# Editing a minibinder against a bacterial single-stranded DNA-binding protein

The starting design was a 66-residue minibinder with three strands and two helices, and its target was a bacterial single-stranded DNA-binding protein.

Target sequence: MLNRCIFMGRLAADPELRKTGSGTSCCSFRLAVDRDYKGQDGQRATDWLNFVAWRGTAEFIARNFRRGQPMVVETKAQSRTYERDGQNHTVVEFVVDNAYFAGGKQTEQPADGGYERGEYGDAADEWRPPWEV

Starting design: MKMYFVFLDRNGKLYAYEAEGSLEELVRKFNELAKRVEEKGFDAIFMGMNLDVLLEVARREYERLR

Modelled complex:
Amino acid sequence: MLNRCIFMGRLAADPELRKTGSGTSCCSFRLAVDRDYKGQDGQRATDWLNFVAWRGTAEFIARNFRRGQPMVVETKAQSRTYERDGQNHTVVEFVVDNAYFAGGKQTEQPADGGYERGEYGDAADEWRPPWEV
Amino acid sequence: MKMYFVFLDRNGKLYAYEAEGSLEELVRKFNELAKRVEEKGFDAIFMGMNLDVLLEVARREYERLR
């Protein structure tokens, strides 16, 4: 069934790569995700969400992203039940499938919903941004 | 490797590009462009493997920025 959760937020701390007992790479991290509205005080509330990445995705995140850096994560929501003090607890965690780089500024402008497709070239050093075309 | 770049301008128009290179080259180029997007009249830039995800993220970011 469909299960896809996408978030954009800023890293709370440098991601740390670790290995499980079986030798699998793992990276757990938190993103600060601002809500899309302002409260009565004129400020946006922030959700602090927890993520886990495995194997190649974990290694990619740990190498390329640092505390305070914005990123986009494409995830699946999974529930996990554990026992503590004789009681069952259920948590929802987000397992990262892909991580994306993000940059720019924060402004308020209307959306138009479309896009133009361009071709930059076969090598990164030969392509140009849209403002140079 | 191949990655997509998506630019969001101030009017909400999206520009999508394909680029190929080593990860280090692509990340370097992304960082260079990200420093310049605001002065060039763009609100955001995104880079990653899946174009459809980048386009959706860019559309949502535009709505959030309003």

All structures and outcomes here are a model's unverified predictions, not measurements.

The binder's third strand paired with the target's backbone at F101, G103 and K105. Its first helix lay against target F60 and F101, and its second against Y100 and V72. The target's C-terminal tail ran along the binder's second strand and tucked W127, P129, P130 and W131 against the first helix and the sheet.

## Trial 1: K13E/M49P

Binder K13, on the second strand, formed a salt bridge with target E116, while M49, in a loop, only grazed Y100. Predicted binding was much stronger, and both edits were kept.

P49 packed against target N98 and Y100, and binder V53 gained contact with I6. E13 had no lasting partner, and hydrogen bonds to target T107 and G113 disappeared. Proline may have stiffened the loop in a useful shape, though neither edit was tested alone.

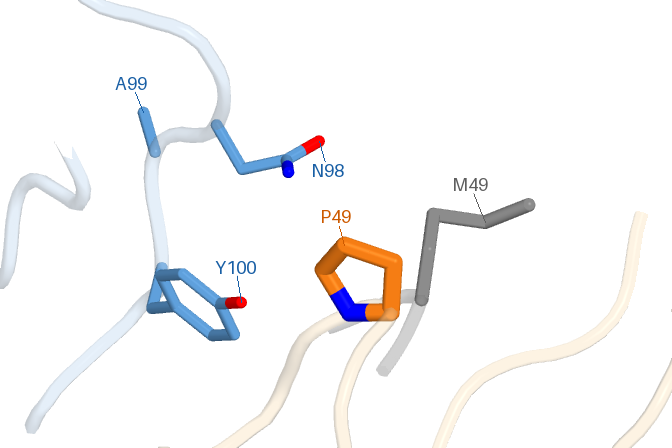
M49P near target N98, A99 and Y100, with the old side chain gray, the new one orange and target residues blue. These views use one predicted model apiece and draw its polar contacts as dashes; the text goes by what most predictions agree on, which may be fewer bonds.

## Trial 2: N31L/V53A

Binder N31, on the first helix, had no consistent contact; V53, on the second, rested on target I6 and Y100. The pair was predicted to be very harmful and was dropped.

The binder adopted a different pose, with L31 brushing target A77 and A53 losing its contacts. Alanine may be too small for that hydrophobic patch, but N31L could share the blame.

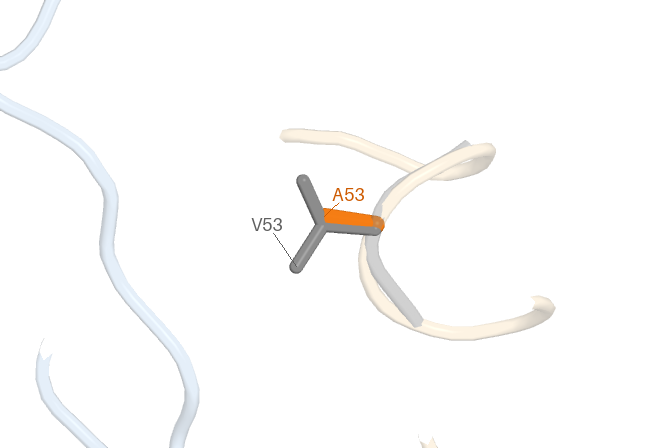
V53A, with the old binder laid onto the new pose and no target residue near enough to draw.

## Trial 3: I45N/M47I

Binder I45 and M47, on the third strand, packed against target G103 and F101, respectively, and hydrogen-bonded to their backbones. Predicted binding became far weaker, so neither edit stayed.

The model could not place this variant with confidence. Asparagine favors strands less than isoleucine does, and branched isoleucine lacks methionine's reach, so either change might have disturbed the pairing.

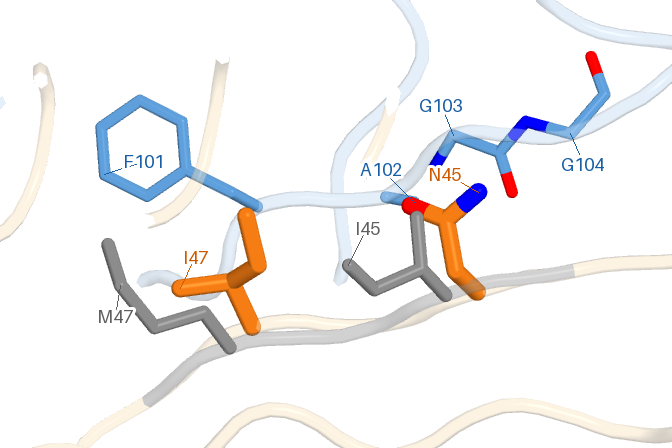
I45N/M47I laid onto the earlier pose, beside target F101, A102, G103 and G104.

## Trial 4: F30Y/V53Q

Binder F30, on the first helix, packed against target F101 and A102, and V53 against I6 and Y100. This combination was predicted to be strongly deleterious and was discarded.

Y30 hydrogen-bonded to the target backbone at A102 and G103. Q53 touched E74 and Y100 but not I6, while binder P49 lost N98 and N50 lost its hydrogen bonds to E74 and Y100. The longer, polar glutamine probably disrupted that loop.

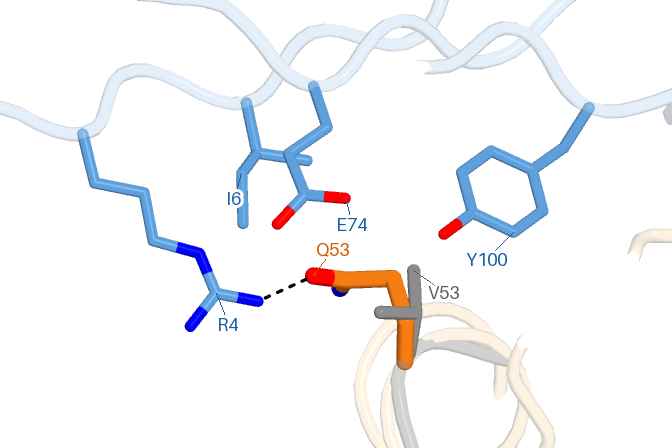
V53Q near target R4, I6, E74 and Y100, with the old binder laid onto the new pose.

## Trial 5: F30Y

The ring that lay against target F101 and A102 again gained a hydroxyl, this time with V53 intact. The edit was predicted to be helpful and joined the best design so far.

In a shifted pose, Y30 kept F101 and hydrogen-bonded to the backbone of A102 and G103, apparently adding a polar anchor to the aromatic packing. This points to V53Q as the liability in trial 4.

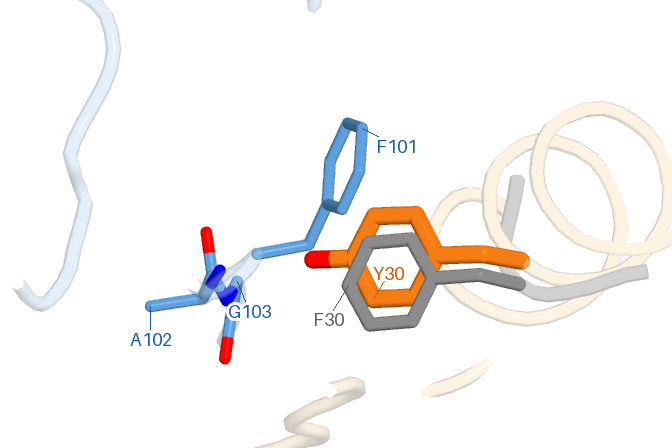
F30Y beside target F101, A102 and G103.

## Trial 6: L14I/L23D

Binder L14, on the second strand, no longer had a stable contact; L23, on the first helix, touched target F60. Predicted binding was stronger, and both edits were carried forward.

The pose shifted, and I14 just reached target E119. D23 kept F60 and formed a salt bridge with R63. That charge pairing is a plausible cause, although it was not isolated.

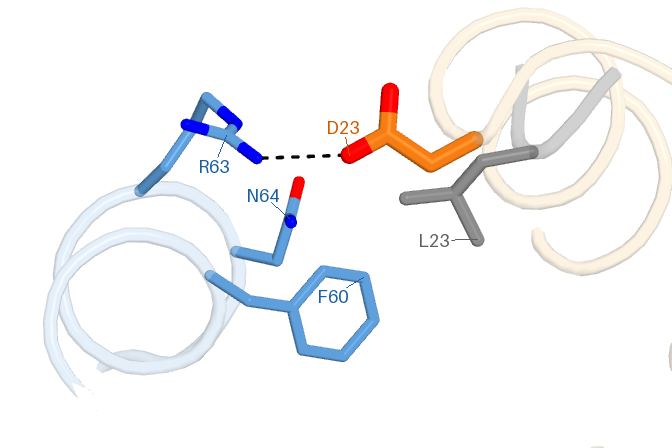
L23D near target F60, R63 and N64.

## Trial 7: R10K/R36E

Binder R10, in a loop, now had no regular partner, and R36, on the first helix, leaned on target W131. Together the edits were predicted to be neutral and were not adopted.

The pose moved, but K10 stayed free and E36 still touched W131, suggesting that this contact needed no positive charge.

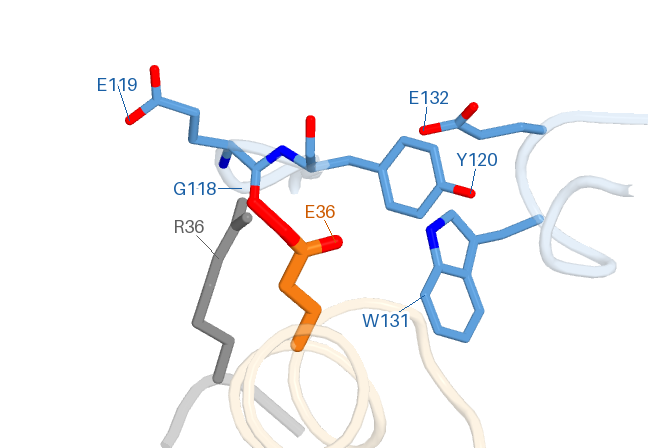
R36E with target G118, E119, Y120, W131 and E132.

## Trial 8: R36E

The charge reversal beside target W131 was next made alone. Predicted binding hardly changed, and R36 remained.

E36 packed against the tryptophan in a shifted pose, probably through the carbon stem that glutamate and arginine share.

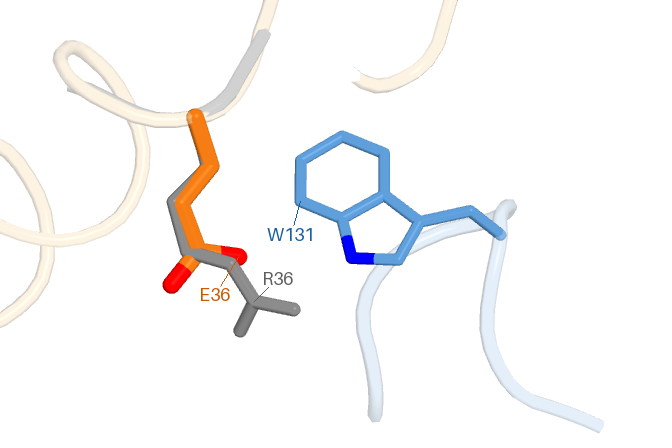
R36E by target W131, with the old binder laid onto the new pose.

## Trial 9: R36E/K40M

Binder R36 and K40, a helical turn apart, both touched target W131. Replacing them was predicted to be harmless but brought no gain, so both were retained.

The pose shifted and neither new residue held a contact. Binder F5 and F7 also lost W127, and F7 lost P129. The contacts do not explain why this cost so little.

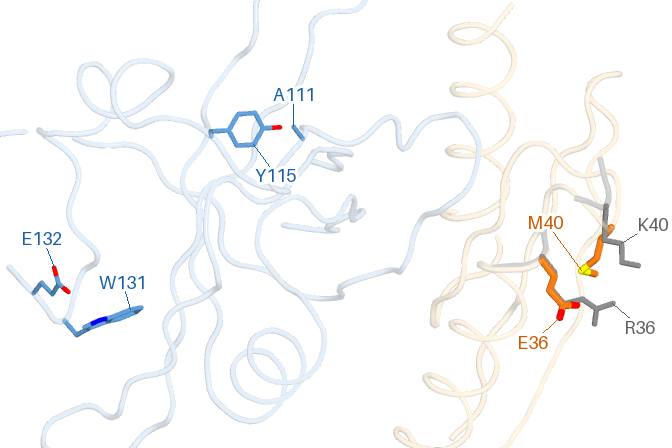
R36E/K40M with target A111, Y115, W131 and E132.

## Trial 10: K40M

Here only the lysine against target W131 was replaced. The edit was predicted to be neutral and was set aside.

M40 kept W131, but as the pose moved, binder F7 lost P129 and P130, and Y15 lost P130. The tail may have several comparable resting places.

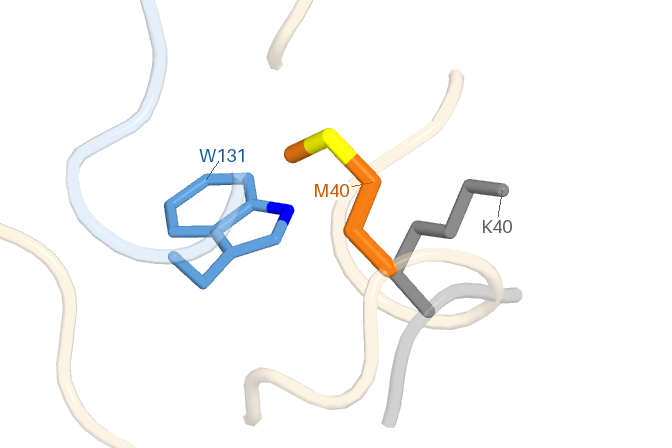
K40M by target W131, with the old binder laid onto the new pose.

## Trial 11: Y30I

Binder Y30 packed against target F101 and bonded to the backbone of A102 and G103. Isoleucine was predicted to be highly deleterious, and tyrosine stayed.

No reliable pose emerged. Isoleucine has neither ring nor hydroxyl, so hydrophobicity alone seems insufficient here.

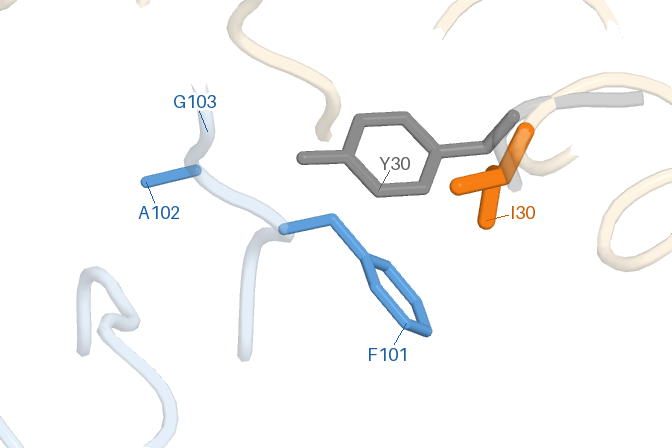
Y30I laid onto the earlier pose, beside target F101, A102 and G103.

## Trial 12: E18Y/F42Y

Binder E18, on the second strand, skimmed target A124 and W127, while F42, in a loop, packed against P130 and W131. Predicted binding was about the same, and the pair was left out.

Neither tyrosine found a lasting contact in the shifted pose, and binder K29 lost W127. Again, individual tail contacts appeared dispensable.

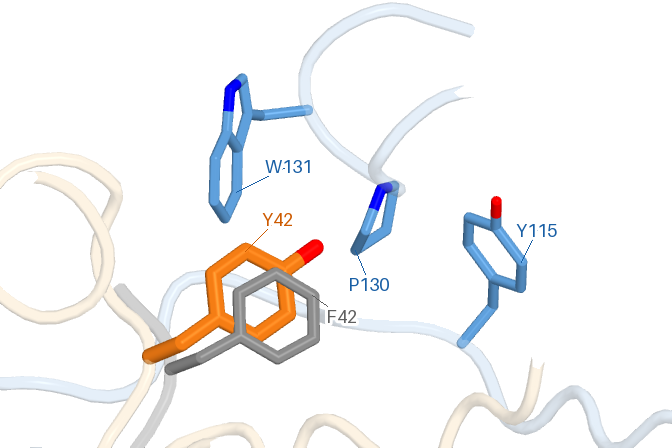
F42Y with target Y115, P130 and W131.

## Trial 13: Y30R

Arginine replaced the binder tyrosine that engaged target F101, A102 and G103. Predicted binding weakened, and the edit was rejected.

R30 still touched F101, but the backbone hydrogen bonds vanished, and binder I45 stopped packing against G103. A flexible, charged chain probably replaced only part of the ring's packing.

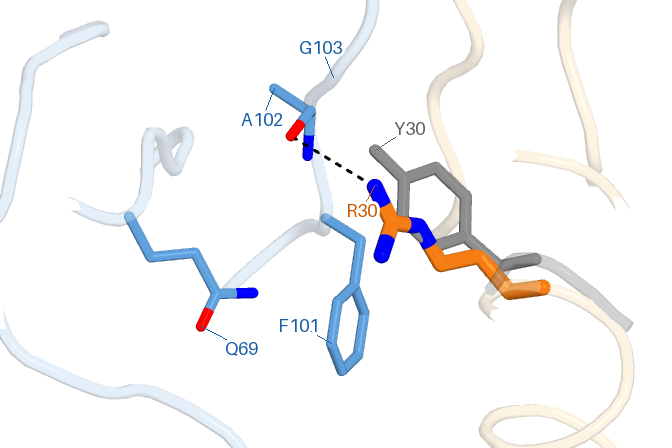
Y30R near target Q69, F101, A102 and G103.

## Trial 14: R36K

Binder R36, against target W131, was exchanged for another positive residue. The swap was predicted to make little difference and was not kept.

K36 preserved the contact despite a shift in pose, consistent with a tolerant position.

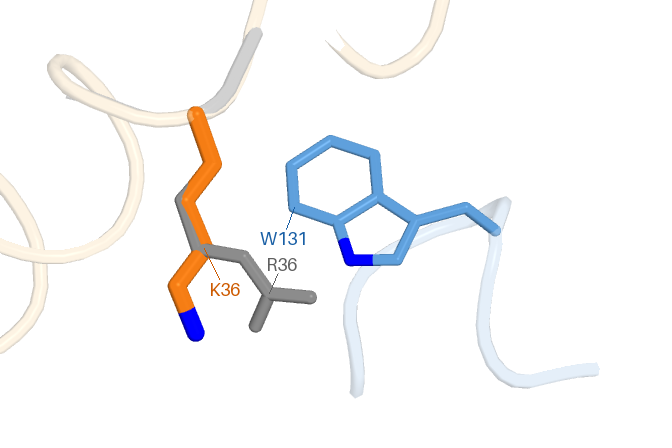
R36K by target W131, with the old binder laid onto the new pose.

## Trial 15: K40F

Binder K40, also against target W131, became aromatic. This was predicted to be neutral, so lysine remained.

The pose shifted and F40 met W127 instead, while binder F5 lost W127 and F7 lost P129 and P130. The tail seems to have traded one set of contacts for another.

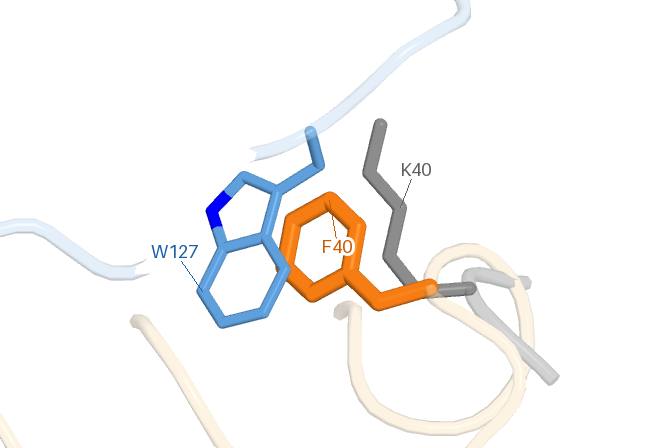
K40F by target W127, with the old binder laid onto the new pose.

## Trial 16: R36E/D43S

Binder R36 touched target W131, and D43, on the third strand, paired with the backbone of K105. Predicted binding was essentially unchanged, and neither edit was adopted.

Both contacts survived. The bond at position 43 uses main-chain atoms, which likely explains why serine served equally well.

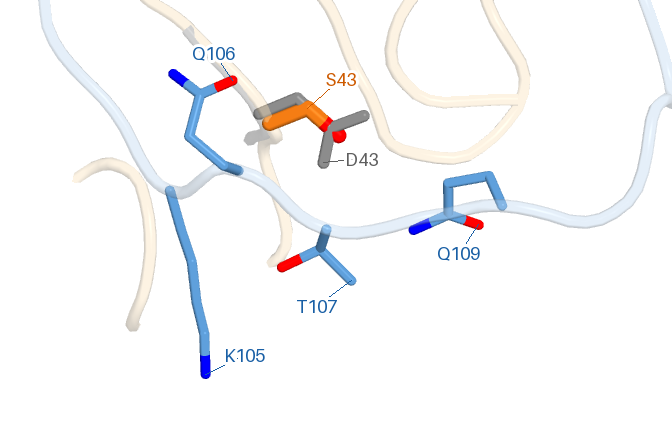
D43S near target K105, Q106, T107 and Q109.

## Trial 17: V27D/E39N

On the binder's first helix, V27 nestled against target F60, N64 and F101, whereas E39 had no steady partner. The pair was predicted to be severely harmful and was abandoned.

The pose shifted, D27 kept only F101, N39 stayed free, and binder F7 lost P129. A charge between aromatic rings is the likelier culprit, since it is costly to strip of water, but the edits were not separated.

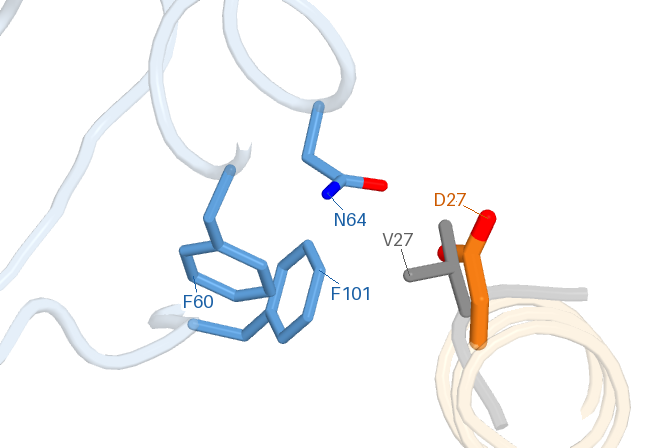
V27D near target F60, N64 and F101.

## The final design

The best design overall came from trial 6 and carried K13E/L14I/L23D/F30Y/M49P. Its predicted binding was much stronger than the starting design's, with a confidently modelled interface.

Final design: MKMYFVFLDRNGEIYAYEAEGSDEELVRKYNELAKRVEEKGFDAIFMGPNLDVLLEVARREYERLR

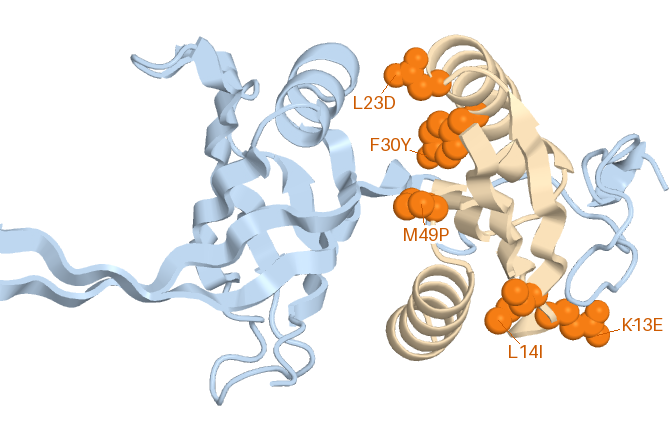
The final complex, with the target pale blue, the binder pale orange and the changed side chains as orange spheres.

## What this target wants

The predictions favor a binder anchored on the target's strand from N98 to G103. Binder I45 and M47 pair with it, and tyrosine at binder position 30 packs against F101 while hydrogen-bonding to the backbone. Phenylalanine did less well there, and arginine and especially isoleucine are best avoided.

On either side, the model favors compact hydrophobic residues: binder V27 against target F60 and F101, and V53 against I6 and Y100. Variants that shrank position 53, made either site polar, or changed I45 and M47 together fared much worse. Proline at binder position 49 and aspartate at 23, facing target R63, are also favored, though each arrived with a second edit.

The target's tail, from W127 to W131, made many contacts but appeared adaptable. Edits at binder positions 36, 40 and 42 left predicted binding about the same, so preserving the fit around target Y100 and F101 should come first.